User: A glutamine on one of the target's helices is ringed by nanobody side chains. The target is a minor tail protein from an unclassified Rogerhendrixvirus, possibly just one domain of it.

Target: MNGAAPAAYQKLPVVVHAVQWQGDNLEVVQQFVGIMTNMDGDASTVRFEPPGAVDDEGEVIWDDGLAHLWVEANLAWLPIELGEWILKDRLGFYPCKDEMFQTTYREADL

Starting nanobody: QVQLQESGGGLVQAGGSLRLSCAASGSIKSSDLVGWYRQAPGKQREFVAISLDELTNYAGSVKGRFTISRDNAKNTVYLQMNSLEPEDTAVYYCNVVIKNKLYWGQGTQVTVSA

Here is the predicted structure of the unmutated complex.
Amino acid sequence: MNGAAPAAYQKLPVVVHAVQWQGDNLEVVQQFVGIMTNMDGDASTVRFEPPGAVDDEGEVIWDDGLAHLWVEANLAWLPIELGEWILKDRLGFYPCKDEMFQTTYREADL
Amino acid sequence: QVQLQESGGGLVQAGGSLRLSCAASGSIKSSDLVGWYRQAPGKQREFVAISLDELTNYAGSVKGRFTISRDNAKNTVYLQMNSLEPEDTAVYYCNVVIKNKLYWGQGTQVTVSA
Repeated sequence: MNGAAPAAYQKLPVVVHAVQWQGDNLEVVQQFVGIMTNMDGDASTVRFEPPGAVDDEGEVIWDDGLAHLWVEANLAWLPIELGEWILKDRLGFYPCKDEMFQTTYREADL
Repeated sequence: QVQLQESGGGLVQAGGSLRLSCAASGSIKSSDLVGWYRQAPGKQREFVAISLDELTNYAGSVKGRFTISRDNAKNTVYLQMNSLEPEDTAVYYCNVVIKNKLYWGQGTQVTVSA
């Protein structure tokens, strides 16, 4: 029953939302990541930290000079470089380098 | 360049309701991120509500009392504010993100008297 020969398949296209981290658009990025799908919805949850963000005690959270994004699929904060894109699909938010974004995505026709 | 104009603010007694409108000079698609923020005197501007496609989210302090909505055919975003409290007194701003750029309105004053 599991001996079926391989066959070629093509993945259906998907549309995602994306915002580019530009260094000076923190409000855009935080508004974007604040749109969460859950029963109670709470955009006050922080999921993006700018470079130099500090904790409640005033200490820098990350010392690499980069912004960070909470990525649900990884259960981790990932560093975000200047020019990197933050993408949203139905499962959550994830980063994409600019060169990959430019070669992989195009503006959706609406 | 998109221009946004808020209206519907004013003076209301506690427990009352107001509906804010935000008219855009250009097209707003359901896929454009829209939001409402507010700023009380002496405080930083704070998040109130956002909408993207059929999804919405709210600040905890307004959840259950405020509702963001939009009429994309009229390029207008709304904020229905119910059960208003004096702590809701602020200048309310709408915004929209179109093609990775954020546009802000000029603001409308909401004053809730005890």

What surrounds that glutamine?

Reply: All structures and binding changes here are computed, and none is an experimental observation. Numbering runs sequentially along each chain. The glutamine is target Q31, which hydrogen-bonds to binder Y37 and N95 and packs against binder L33 and I50. Nearby, binder R45 forms a salt bridge with target E27, while CDR2 covers target H17, G34 and I35.

User: What does the first round, D53Q, do?

Reply: Binder D53, in CDR2, hydrogen-bonds to target H17. With glutamine, the modelled interaction gets weaker. No reliable pose emerges, so it is only a guess that this arrangement suits the shorter, charged side chain.

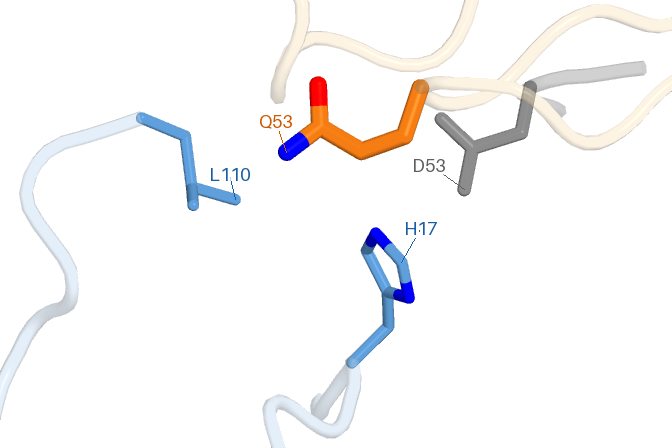
D53Q near target H17 and L110, with the old side chain gray, the new one orange and target residues blue. In every panel, a dashed line is a polar contact in that particular model; the text follows the consensus of the predictions, so the two can differ.

User: And S31D+I50T+V97I?

Reply: Binder S31 in CDR1 grazes target H17 and L110, I50 in CDR2 packs against target Q31, G34 and I35, and V97 in CDR3 rests on target V28. The result is a large predicted loss. The binding geometry is uncertain, and no single mutation can be blamed.

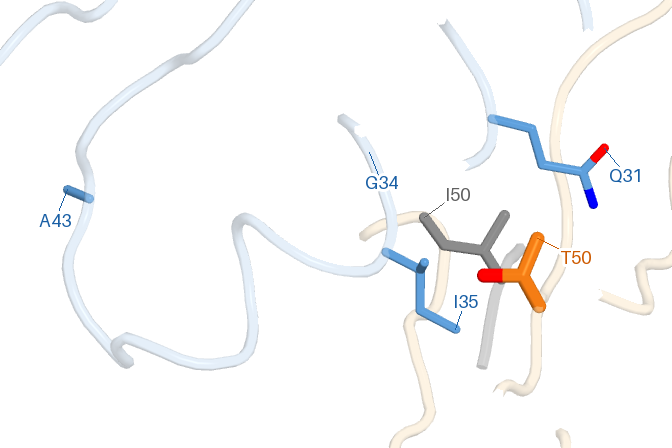
I50T with target Q31, G34, I35 and A43.

User: What about S31D+I50T+A59G?

Reply: This repeats the changes at binder S31 and I50 and adds one at A59, a CDR2 residue with no consistent target contact. It ranks far worse, again without a dependable pose. The shared pair is a suspect, though neither round tests it alone.

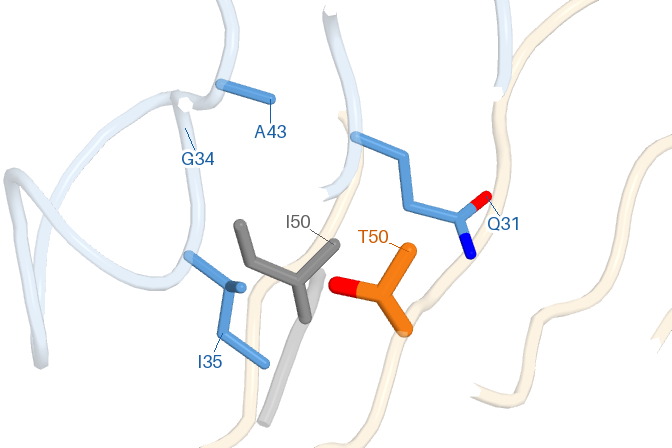
I50T beside target Q31, G34, I35 and A43.

User: How does S31D fare by itself?

Reply: It puts a charge where serine brushes target H17 and L110, and brings a predicted loss. Aspartate has no trustworthy placement, so the contacts offer no explanation.

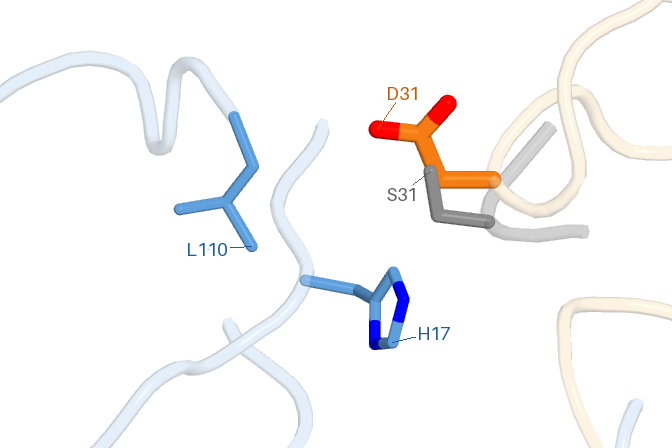
S31D near target H17 and L110.

User: What happens with L102I?

Reply: Binder L102, in CDR3, lies against target V28. The mutant ranks worse and its pose is unresolved. Isoleucine is similarly hydrophobic but branches closer to the backbone, so shape may matter.

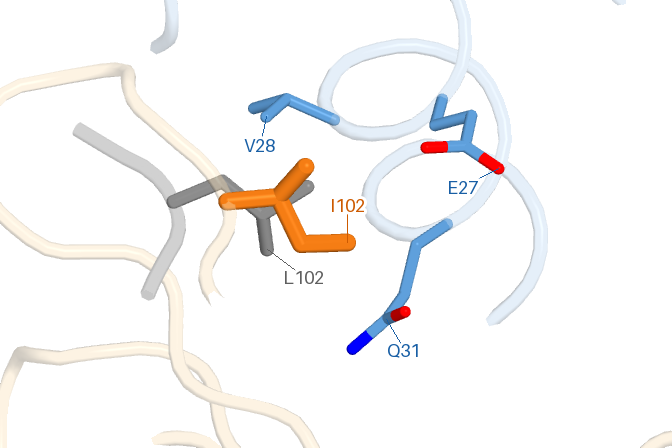
L102I with target E27, V28 and Q31.

User: And L55D?

Reply: Binder L55, in CDR2, packs against target I35. The modelled interaction gets stronger, making this the current lead. Aspartate keeps that contact and adds a salt bridge to target K88, the likely source of the gain. Elsewhere, binder D53 now packs on target H17, and binder N100 loses its hydrogen bond to the target Q20 backbone.

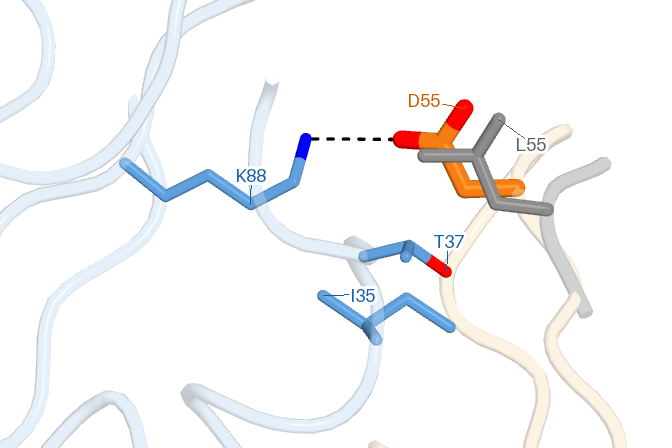
L55D with target I35, T37 and K88.

User: With D55 in place, what does I50T do?

Reply: Binder I50 spans target Q31, G34 and I35. Threonine ranks worse, packing only on Q31. Binder F47 picks up target I35, but binder L52 and D55 lose it, and binder N57 loses its hydrogen bond to the target G34 backbone. In this setting, the smaller side chain seems to loosen CDR2.

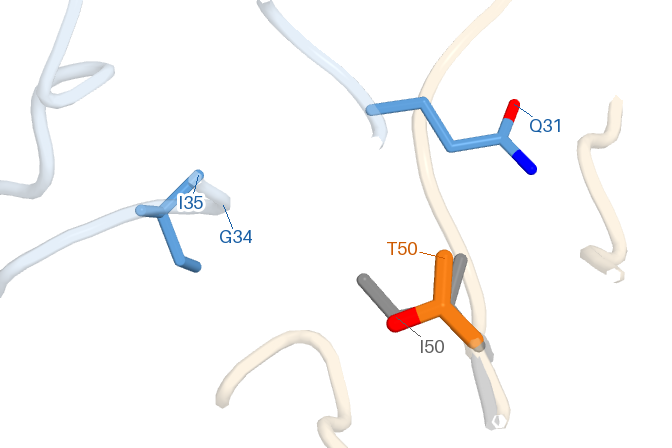
I50T against target Q31, G34 and I35.

User: What about N57G?

Reply: In the current lead, binder N57 makes that bond to target G34 and packs on target I35. Removing its side chain gives a predicted loss. Glycine only skims target I35 and A43, and apparently nothing compensates for the missing bond.

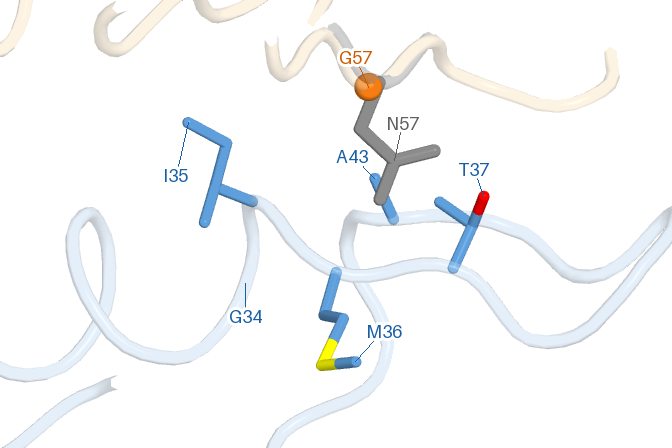
N57G with target G34, I35, M36, T37 and A43.

User: How does V97I+N100R+L102I turn out?

Reply: All sit in CDR3. In the current lead, V97 touches target V28, N100 hydrogen-bonds to target Q22 and N25, and L102 packs on target E27. The modelled interaction weakens. I97 reaches target V28 and Q31, and I102 moves onto V28, while R100 merely grazes target Q22 and V28. The lost hydrogen bonds may contribute, but the mutations are not separated here.

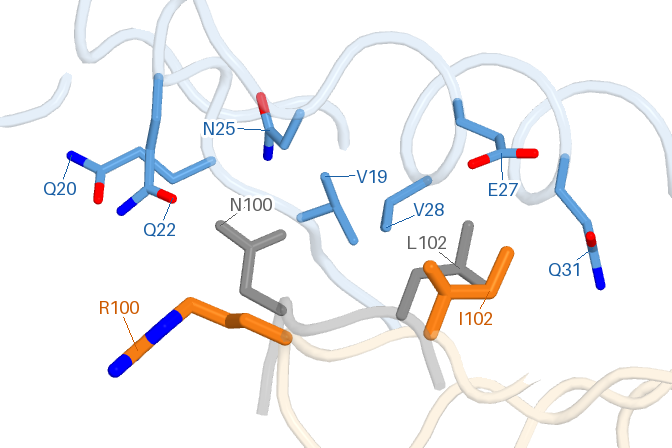
N100R and L102I near target Q22, N25, E27, V28 and Q31.

User: And S31I+D55K+V97I?

Reply: Binder S31 lightly touches target H17 and L110, D55 packs on target I35 and pairs with K88, and V97 meets target V28. The combination ranks far worse, with no credible pose. Lysine facing target K88 could turn attraction into repulsion, although the other mutations may share the blame.

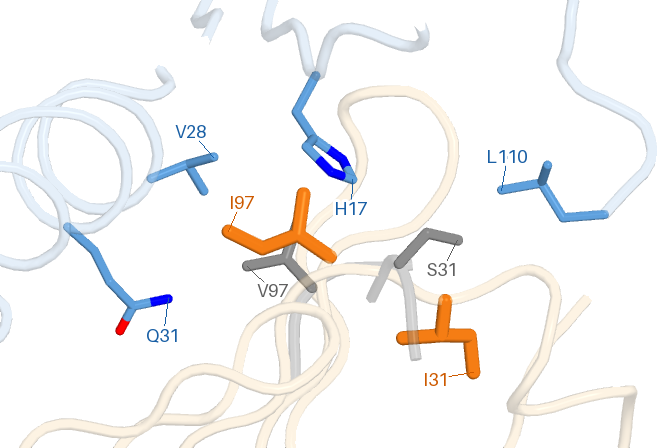
V97I and S31I with target H17, V28, Q31 and L110.

User: What does N100R do alone?

Reply: It replaces the asparagine bonded to target Q22 and N25, and the predicted loss is large. No pose is well defined. Long, charged arginine may fit poorly where a compact amide sits, but why it costs less alongside V97I+L102I is unclear.

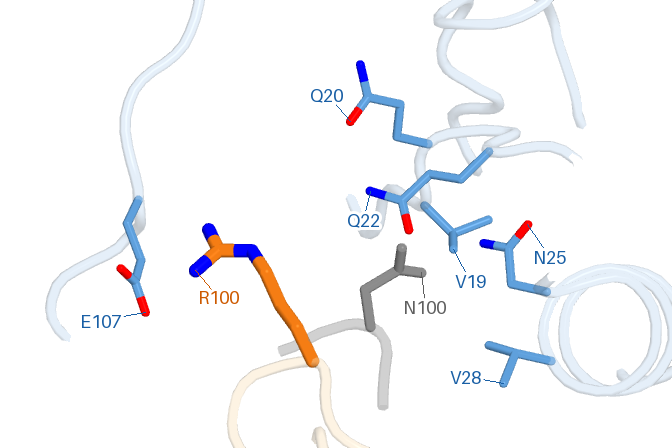
N100R among target V19, Q20, Q22, N25, V28 and E107.

User: What about G35V+I50R+S51A?

Reply: Binder G35 in CDR1 brushes target Q31, I50 lies over target Q31, G34 and I35, and S51 in CDR2 skims target I35. The modelled interaction gets much weaker, leaving no reliable geometry. Valine and arginine add bulk near target Q31, so crowding is plausible but unproven.

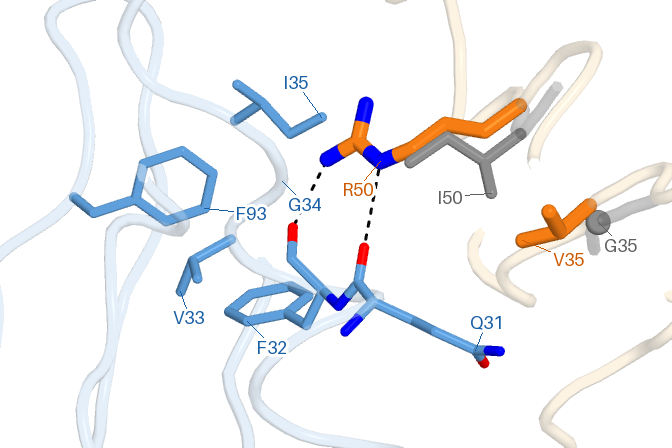
I50R and G35V near target Q31, F32, G34 and I35.

User: And S31D+I50T+N57G?

Reply: Binder S31 grazes target H17 and L110, I50 covers target Q31, G34 and I35, and N57 bonds to the target G34 backbone and packs on I35. Together the mutations bring a predicted gain and become the current lead, although each ranks worse in its earlier solo round.

The pose shifts. T50 hydrogen-bonds to target Q31 and packs on Q31 and I35, while D31 and G57 touch the target only lightly. The binder V34 backbone also bonds to target Q31, and binder L102 gains target V28. Binder Y37 loses its packing on target Q31, D53 its packing on target H17, and N100 its bond to target Q22. Perhaps smaller side chains at 50 and 57 together let the nanobody settle differently, but the credit belongs to the set.

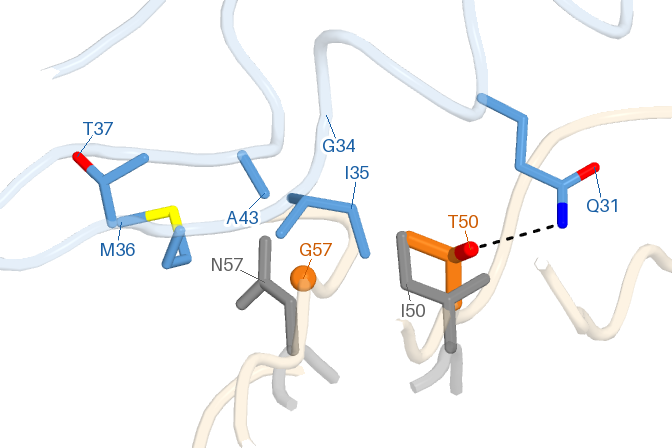
I50T and N57G with target Q31, G34, I35, M36, T37 and A43.

User: What does the reversal T50I do now?

Reply: Binder T50 bonds to target Q31 and packs on Q31 and I35. Restoring isoleucine ranks far worse, with no dependable pose. Threonine therefore matters in this background, probably because the shifted arrangement needs its hydroxyl or smaller size.

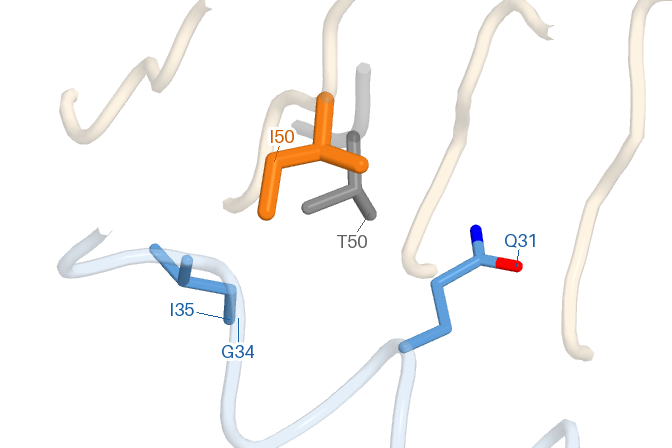
T50I beside target Q31, G34 and I35.

User: And V97I by itself?

Reply: Binder V97 packs on target V28. The ranking is essentially unchanged, so the current lead keeps valine. Isoleucine touches the same residue, and its extra carbon seems to add little.

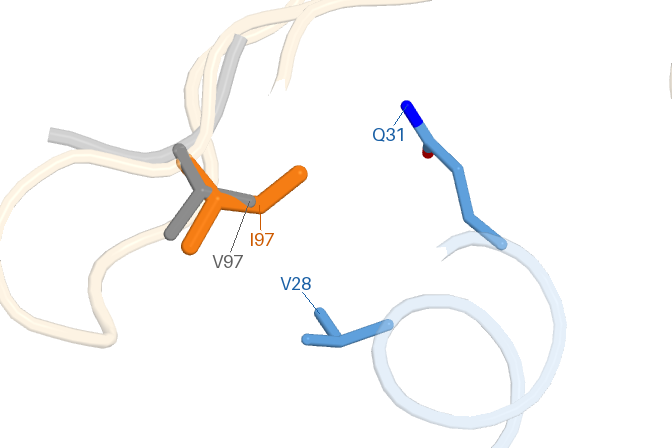
V97I near target V28 and Q31.

User: What does D53Q do in the current lead?

Reply: Binder D53 hydrogen-bonds to target H17. This time the modelled interaction strengthens, and the mutation is kept. Q53 packs on H17, while binder D31 takes over the hydrogen bond. Binder K29 gains a bond to the target L110 backbone and binder Y37 packs on target E27, though binder V97 leaves target V28. The first round has no D31 to partner the histidine, which may explain the opposite outcome.

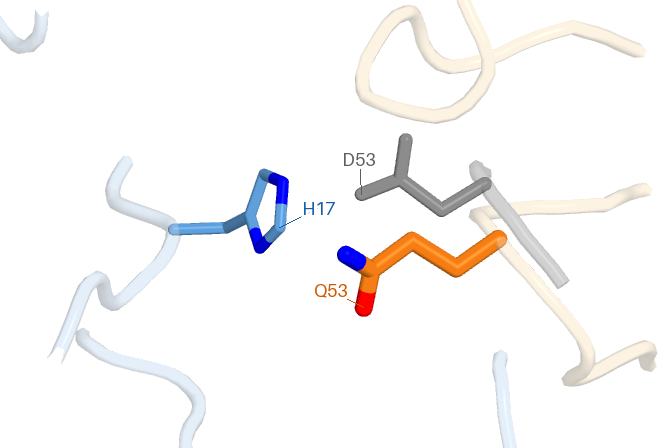
D53Q next to target H17.

User: Which design ranks best overall?

Reply: This last one, S31D+I50T+D53Q+L55D+N57G. It ranks far better than the start, and its interface is predicted with confidence.

Final nanobody: QVQLQESGGGLVQAGGSLRLSCAASGSIKSDDLVGWYRQAPGKQREFVATSLQEDTGYAGSVKGRFTISRDNAKNTVYLQMNSLEPEDTAVYYCNVVIKNKLYWGQGTQVTVSA

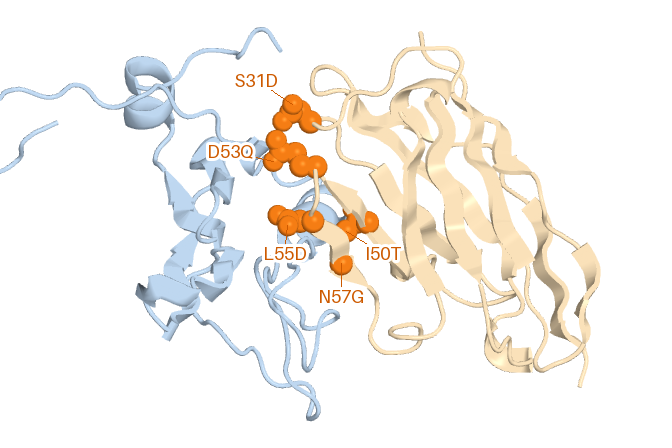
The final complex, with the target pale blue, the binder pale orange and side chains that differ from the start as orange spheres.

User: So what does this target want from a binder?

Reply: The predictions favor hydrogen-bond partners around target Q31: binder Y37, T50, N95 and the V34 backbone. They favor hydrophobic cover from binder L33 and L52 over target F32 and I35, and from L102 over target V28. Charges are best complemented, with binder D55 facing target K88 and binder R45 facing target E27. Target H17 suits a hydrogen bond from binder D31 with Q53 packed alongside.

The predictions disfavor arginine at binder 100 and, in the starting design, isoleucine at 102. Lysine at 55 and added bulk at 35 and 50 look risky, though they appear only in combinations. Above all, D31, T50, Q53 and G57 are favored in company, so avoid transplanting them singly or restoring isoleucine at 50 once the pose has shifted.